A surface that mixes aromatic rings with exposed polar groups asks a binder to cover the rings without stranding the polar atoms away from water or a partner. The site on ribosome-recycling factor from Clostridium botulinum posed this problem, with tyrosines and a tryptophan lying among glutamine, serine and glutamate side chains. The binder was a helical miniprotein of 92 residues. All structures and shifts in binding described here were predicted by computation, and none was measured.

Target sequence: MIKDIIKNAEEKMQKTVTVLKSELGTMKAGRANPSMLDKIQIDYYGSMCPLSQAANISSPEPRVLMITPWEKQLLKEIEKAILKSDLGLNPSNDGSIIRLVIPELTEETRKDLVKKVKKTGEESKVAIRSIRRDANDKIKALKKDGDLSEDQVKKGEDDVQKKTDAIIKDIDKIIVDKEKEILAI

Starting design: SEEEERARRRRYGEVAMRSARGRMEQAQREYGATEEELIQEAVQLYRTFSAEQRRGLFEYLGERLGAEEVARVEREDDEEEIARLILRVLRQ

Predicted starting complex, target first:
Amino acid sequence: MIKDIIKNAEEKMQKTVTVLKSELGTMKAGRANPSMLDKIQIDYYGSMCPLSQAANISSPEPRVLMITPWEKQLLKEIEKAILKSDLGLNPSNDGSIIRLVIPELTEETRKDLVKKVKKTGEESKVAIRSIRRDANDKIKALKKDGDLSEDQVKKGEDDVQKKTDAIIKDIDKIIVDKEKEILAI
Amino acid sequence: SEEEERARRRRYGEVAMRSARGRMEQAQREYGATEEELIQEAVQLYRTFSAEQRRGLFEYLGERLGAEEVARVEREDDEEEIARLILRVLRQ
Repeated sequence: MIKDIIKNAEEKMQKTVTVLKSELGTMKAGRANPSMLDKIQIDYYGSMCPLSQAANISSPEPRVLMITPWEKQLLKEIEKAILKSDLGLNPSNDGSIIRLVIPELTEETRKDLVKKVKKTGEESKVAIRSIRRDANDKIKALKKDGDLSEDQVKKGEDDVQKKTDAIIKDIDKIIVDKEKEILAI
Repeated sequence: SEEEERARRRRYGEVAMRSARGRMEQAQREYGATEEELIQEAVQLYRTFSAEQRRGLFEYLGERLGAEEVARVEREDDEEEIARLILRVLRQ
């Protein structure tokens, strides 16, 4: 009963963290990430396939993506696919590899992004505290039904609080790490 | 038509094996991949394949390794065993 309430709250808290990580991942930080190319499709011998099936995609420098096709005849097809995409990047083709340079963030844009990251983190903490409140309300309802002592309610609430504190620490670390990433670029 | 569909499956199988060869050769060049690491690279590649690509792959593998054995592995959907079949064909 209490164990199930706490387990459910923990699952909701973890989902909130997962959503936070996803939201932070969509923020453009000016760093090259091979996943930026996940939606690029190319014609590989008459079959449309994801770029990753036809090329090695790496990031040799923080703002550079390097695309090395398995077969050099794919270079023009890959270049065309990138130009047709909504990435807004201009590929550089040297006859062997394609390079994409990710524009550097301006200082103003960098400050705005840090502010948005902090706001998103605070919103996640609010969600965590709401989950705590709901769990505590459910534990108190069990006492009202006569199934729990005051000591059992207190223990249950303390356990929920410990989970809350741990998750908030995790959120704080996620936010600090994202801020460092933005400021280092 | 049935002829067009068979041709498309054959192309998918060929492309799947070209993709696998490129990825395995890169892993060998880049970090001297061990057998276990090559299996994992093939598993990761297989996970990116669409249903049509998988049908083409299994047809390609069956023609080279025996249709009955490959069909069994396909039905069981054991990704590491599928990866081992891919590596076996690449080494022929």

At the start, the binder's first helix set Y12 against target S47, V15 against Y44, R18 against Y44, Y45 and E71, S19 against Q53, R23 against W70, and Q26 against N56 and W70. Binder T48, F49 and Q53 gathered around the target's own Q53. Each round altered the running best, initially this design, and was compared with it.

## Round 1: R18W and Q53H

R18W with Q53H came out far behind in the prediction. Binder R18 had hydrogen-bonded to target Y45 and formed a salt bridge with E71, while binder Q53 had hydrogen-bonded to its target namesake. Tryptophan cannot supply that charge, but no reliable complex emerged to show which change mattered.

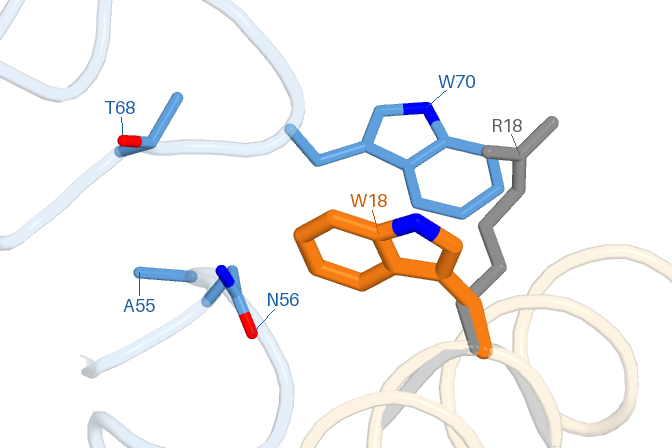
R18W near target A55, N56, T68 and W70, with the old binder overlaid on the new pose, the old side chain gray, the new one orange and target residues blue. In every panel, a dashed line is a polar contact in that particular model; the text follows the consensus of the predictions, so the two can differ.

## Round 2: S19L and G22A

S19L with G22A made a much poorer predicted binder, and the starting design stayed. Leucine removed the hydroxyl that had bonded to the backbone of target Q53, and alanine added a methyl where glycine had grazed target W70. The binder's placement was too uncertain for contacts to explain the result.

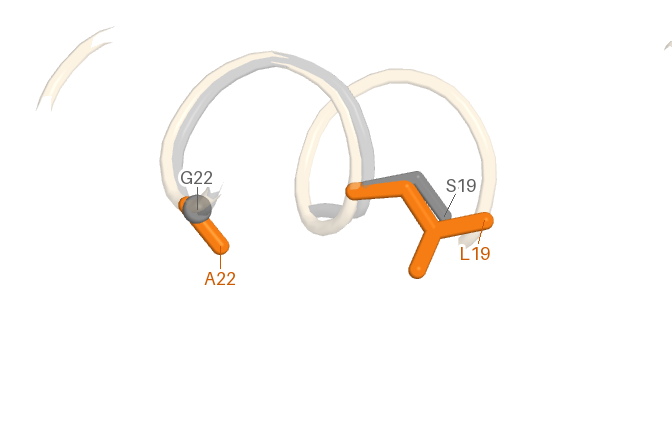
S19L and G22A, with the old binder overlaid on the new pose and no target residue near enough to draw.

## Round 3: S19L and Q26H

S19L with Q26H was expected to help, and the pair entered the running best. Binder L19 traded serine's hydrogen bond for packing against target Y44, Q53 and A54, while H26 kept W70 but left N56. Binder R18 lost its bonds to target Y45 and E71, though its backbone now bonded to Y44. Elsewhere, binder R29 bonded to the backbone of target W70, L45 reached target Q53, and Y12 slipped from S47. Added nonpolar burial plausibly outweighed the lost polar bonds, but neither change could be credited alone.

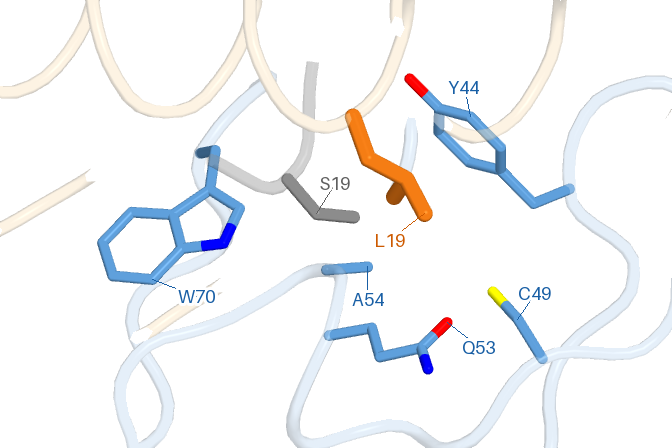
S19L among target Y44, C49, Q53, A54 and W70.

## Round 4: R18I and L45N

R18I with L45N was expected to hurt badly and was dropped. Binder R18 had lain against target Y44 and Y45, and L45, on the second helix, against target Q53. No dependable structure resulted, though isoleucine's shorter reach or asparagine's polarity could have disrupted that packing.

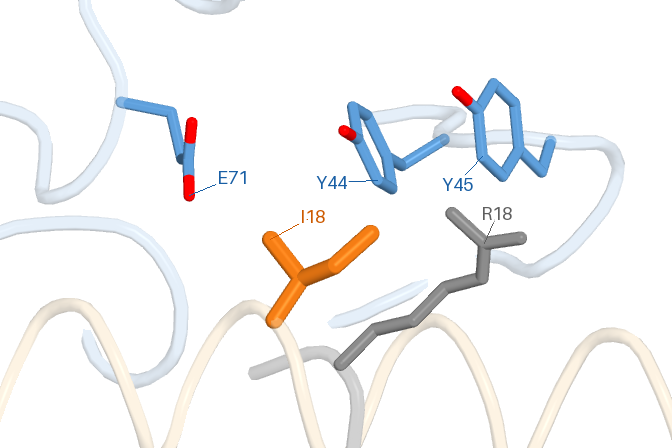
R18I beside target Y44, Y45 and E71.

## Round 5: V15H and R18F

The variant carrying V15H and R18F was expected to be a much weaker binder. Both original side chains had rested on target Y44, and R18 also on Y45. Two rigid rings a helical turn apart may have crowded these tyrosines, although the new contacts could not be established.

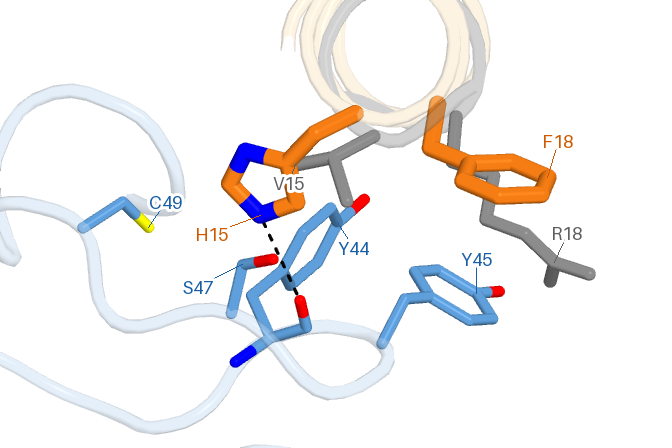
V15H and R18F near target Y44, Y45, S47 and C49.

## Round 6: R23V

R23V alone fell far behind in the prediction. Binder R23 had packed against target W70, and the variant had no convincing placement. Arginine can lay a long chain and a positive charge against an indole ring, whereas valine is short and less suited to a helix, so lost contact or a less stable helix could have been responsible.

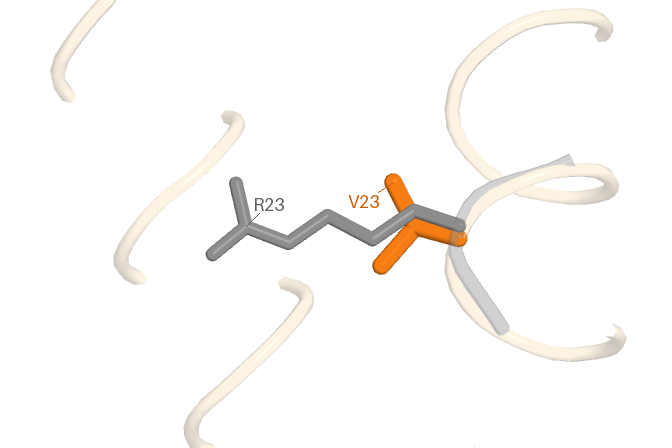
R23V, with the old binder overlaid on the new pose and no target residue within drawing range.

## Round 7: G22A

G22A gave a better predicted binder and was carried forward. Glycine had only brushed target W70 and E71, whereas alanine packed against E71. Its methyl probably filled a small gap and steadied the first helix. L19 and A22 had fared poorly together in round 2, when binder position 26 was still glutamine, which suggested that their value depended on that neighbor.

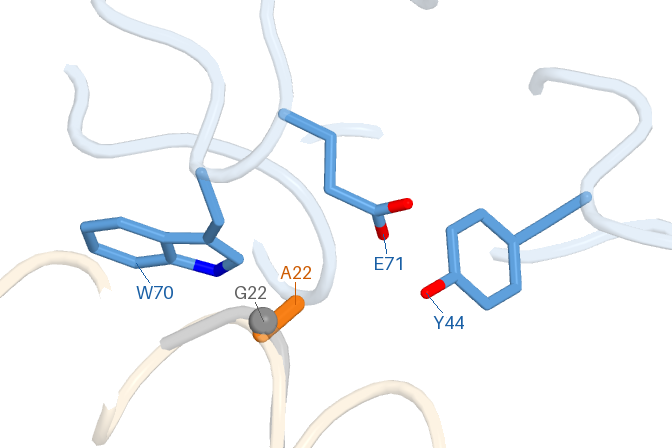
G22A beside target Y44, W70 and E71.

## Round 8: L19Q and T48H

L19Q with T48H was expected to hurt greatly. Glutamine put an amide where binder L19 had fitted against target Y44, Q53 and A54, and histidine replaced a second-helix threonine whose backbone bonded to target Q53. Burying that amide may have been costly, but no trustworthy complex supported the inference.

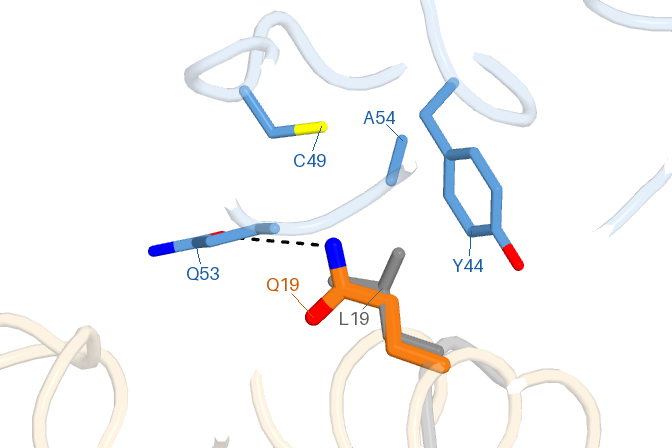
L19Q among target Y44, C49, Q53 and A54.

## Round 9: V15F and R18L

V15F with R18L produced a far poorer predicted binder. By now binder V15 touched target Y44 and S47, with R18 covering Y44 and Y45. The variant's position was unresolved, leaving excess bulk at 15 and lost reach or charge at 18 as possible causes.

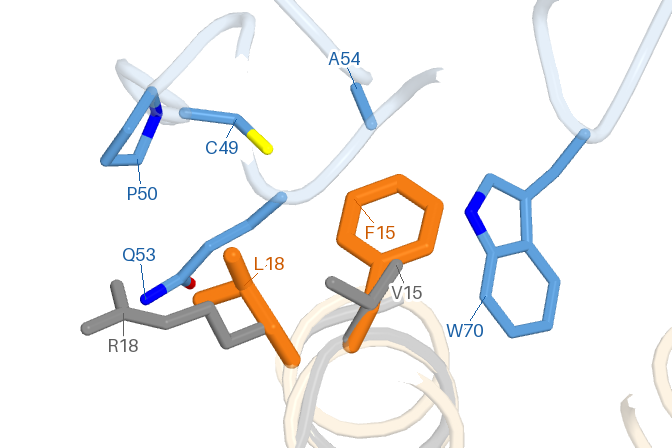
V15F and R18L near target C49, P50, Q53, A54 and W70, with the old binder overlaid on the new pose.

## Round 10: H26F and E41Q

H26F with E41Q came out ahead in the prediction, and both joined the running best. Binder F26 kept the contact with target W70 and added T68, although binder R29 lost its bond to the W70 backbone. A larger, less polar ring would suit the indole and the threonine methyl. Binder position 41, on the second helix, made no lasting contact before or after, so phenylalanine offered the more visible explanation, though it was never tested alone.

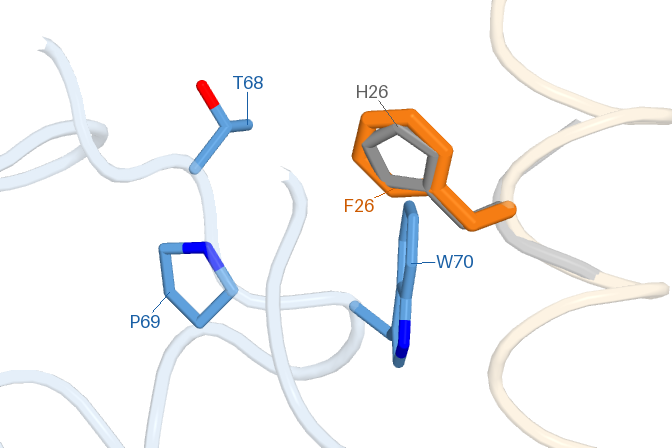
H26F beside target T68, P69 and W70.

## Round 11: L19Y and R23V

With L19Y and R23V, the design was expected to be a far weaker binder. Binder L19 had packed against target Y44, Q53 and A54, and R23 against W70, and no credible arrangement replaced these contacts. Since R23V had already been damaging alone, little could be concluded about the tyrosine.

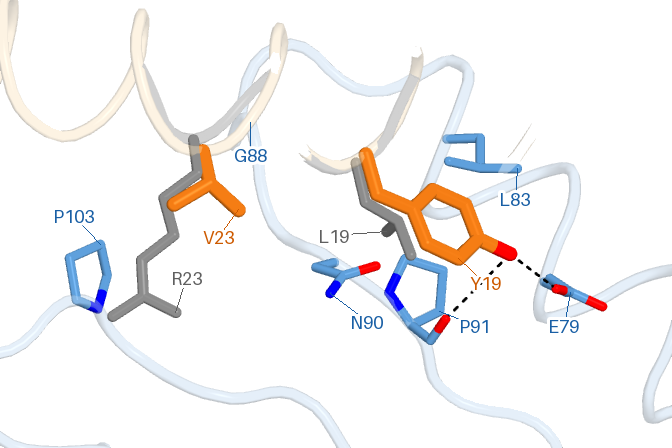
L19Y and R23V near target E79, L83, G88 and N90, with the old binder overlaid on the new pose.

## Round 12: R18W and T48H

R18W with T48H finished far behind in the prediction. Binder W18 still touched target Y45 but exchanged packing on Y44 for a backbone hydrogen bond, while H48 retained the backbone bond to target Q53. Binder R11 gained bonds to target S47 and the Y45 backbone, but V15 left target S47 and L45 left target Q53. The extra hydrogen bonds apparently did not repay the lost packing.

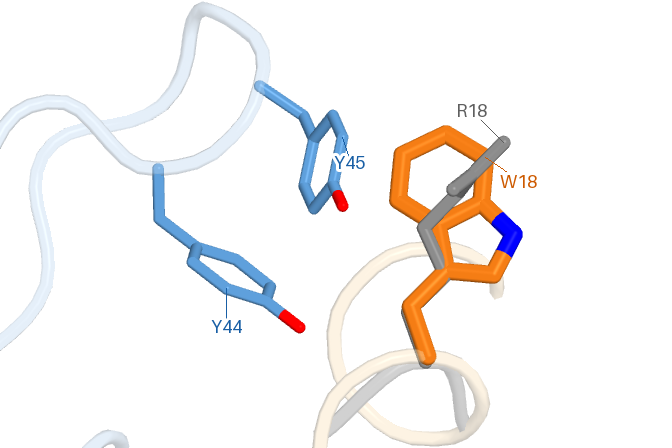
R18W beside target Y44 and Y45.

## Round 13: F26Q and F49N

F26Q with F49N was expected to hurt severely. Binder F26 had covered target T68 and W70, and F49, in a loop, had leaned on target Q53. Replacing both rings with amides presumably removed useful nonpolar surface, though the variant could not be placed with confidence.

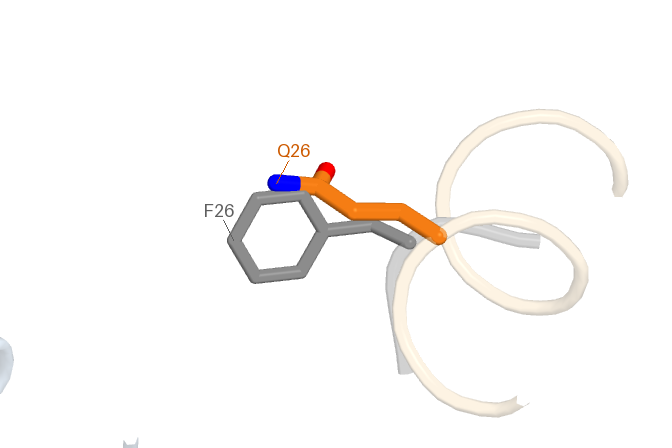
F26Q, with the old binder overlaid on the new pose and no target residue close enough to show.

## Round 14: Y12H and L45T

Y12H with L45T came out about level in the prediction and was not kept. Neither new side chain held a steady contact, so the light touch on target S47 and the packing on target Q53 disappeared. Binder V15 also left S47 and F49 left target Q53, while R29 regained its bond to the target W70 backbone. The lost contacts seemed dispensable or were offset.

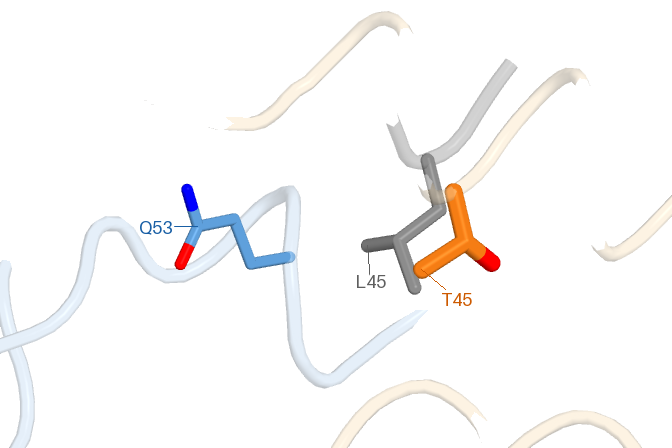
L45T near target Q53.

## Round 15: V15Y

V15Y alone made a much poorer predicted binder. Tyrosine kept valine's contacts with target Y44 and S47, reached C49 and Q53, and hydrogen-bonded to the latter. Binder L19 also gained target C49, and T48 packed against target Q53. These richer contacts did not explain the result, which may have reflected strain from fitting a large ring.

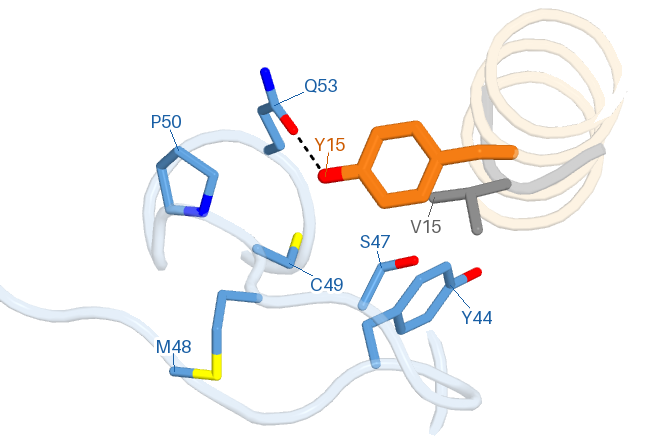
V15Y among target Y44, S47, C49 and Q53.

## Round 16: A22V

A22V was expected to hurt, and alanine stayed. Valine touched target W70 as well as E71, and binder R18 gained a hydrogen bond to target Y44 and a salt bridge with E71, while V15 lost target S47. The branched side chain may have nudged the helix out of its best fit.

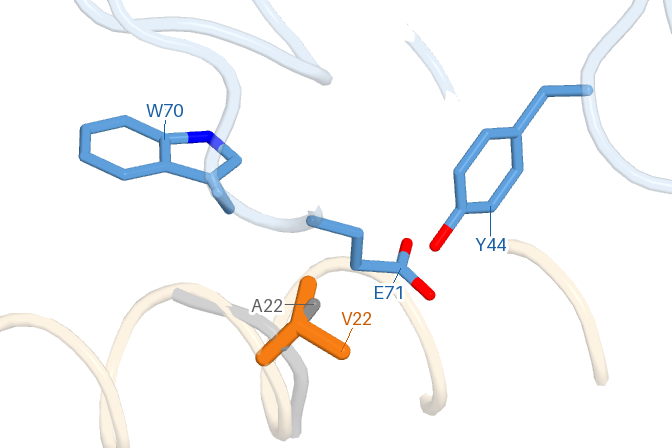
A22V beside target Y44, W70 and E71.

## Round 17: Y12L and E25D

Y12L with E25D was expected to make little difference, and the running best stood. Leucine skimmed target S47 as tyrosine had, and neither acid at binder position 25 held a contact. Both first-helix positions appeared peripheral.

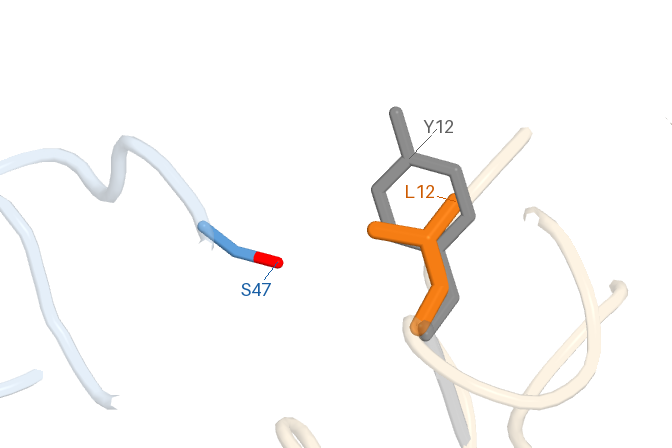
Y12L near target S47.

## Round 18: V15S and R23N

V15S with R23N came out behind in the prediction. Binder V15 had packed against target Y44 and S47, and R23 against W70. The binder now sat differently, with S15 grazing target L83 and N23 touching G88 and bonding to its backbone. The smaller polar side chains perhaps could not hold the original site.

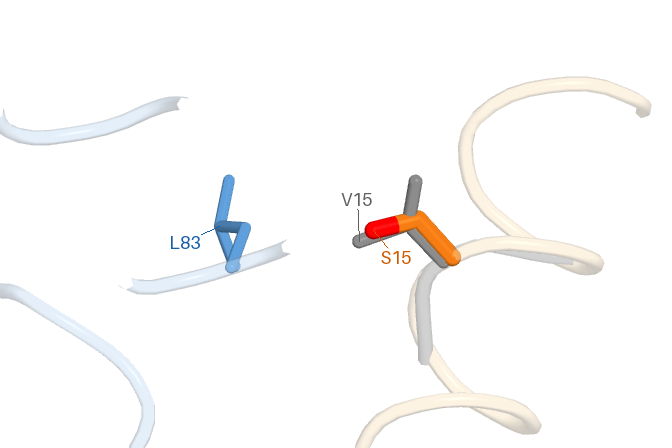
V15S near target L83, with the old binder overlaid on the new pose.

## Round 19: R29L and Q53Y

R29L with Q53Y was expected to give a much weaker binder. Binder R29 had made only glancing contact with target W70, whereas binder Q53, on the third helix, had hydrogen-bonded to target Q53. Losing that bond was a plausible cause, but the changes were not separated and the new geometry was uncertain.

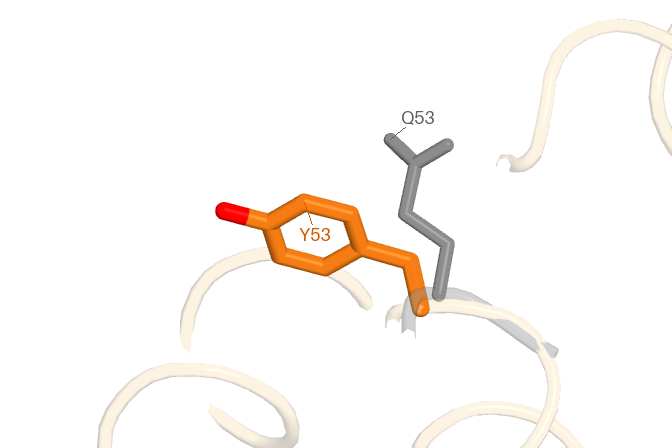
Q53Y, with the old binder overlaid on the new pose and no target residue near enough to appear.

## What the predictions favored

The overall best was the design from round 10, a far better predicted binder than the start, with a confidently modelled interface. Its net changes were S19L, G22A, Q26F and E41Q.

Final design: SEEEERARRRRYGEVAMRLARARMEFAQREYGATEEELIQQAVQLYRTFSAEQRRGLFEYLGERLGAEEVARVEREDDEEEIARLILRVLRQ

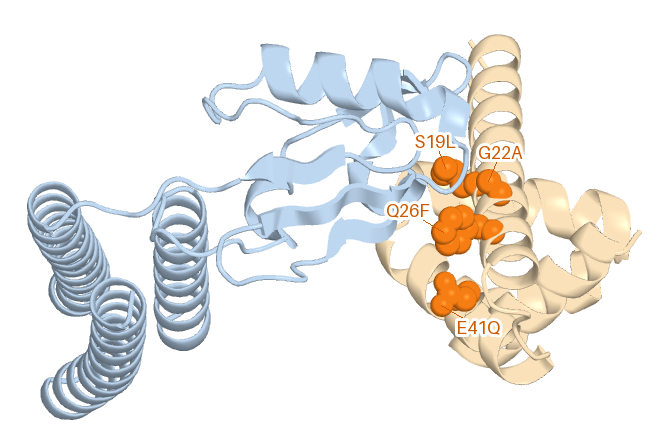
The final complex, with the target pale blue, the binder pale orange and the side chains that differ from the start as orange spheres.

The predictions favored a first helix with closely sized side chains: valine at 15 against target Y44 and S47, leucine at 19 against Y44, Q53 and A54, alanine at 22 against E71, and phenylalanine at 26 against T68 and W70. They also favored long arginines at binder positions 18 and 23, lying against the target's tyrosines and tryptophan respectively. Around target Q53, the best design retained hydrogen bonds from the T48 backbone and binder Q53, with seemingly less essential packing from L45 and F49. Binder positions 12, 25 and 45 tolerated the replacements tried.

Single changes argued against tyrosine at 15 and valine at 22 or 23. Paired changes argued, less specifically, against replacing R18, T48 or binder Q53, and against exchanging L19 or F26 for glutamine. Across the rounds, the predictions appeared to favor a snug fit over extra bulk or additional hydrogen bonds.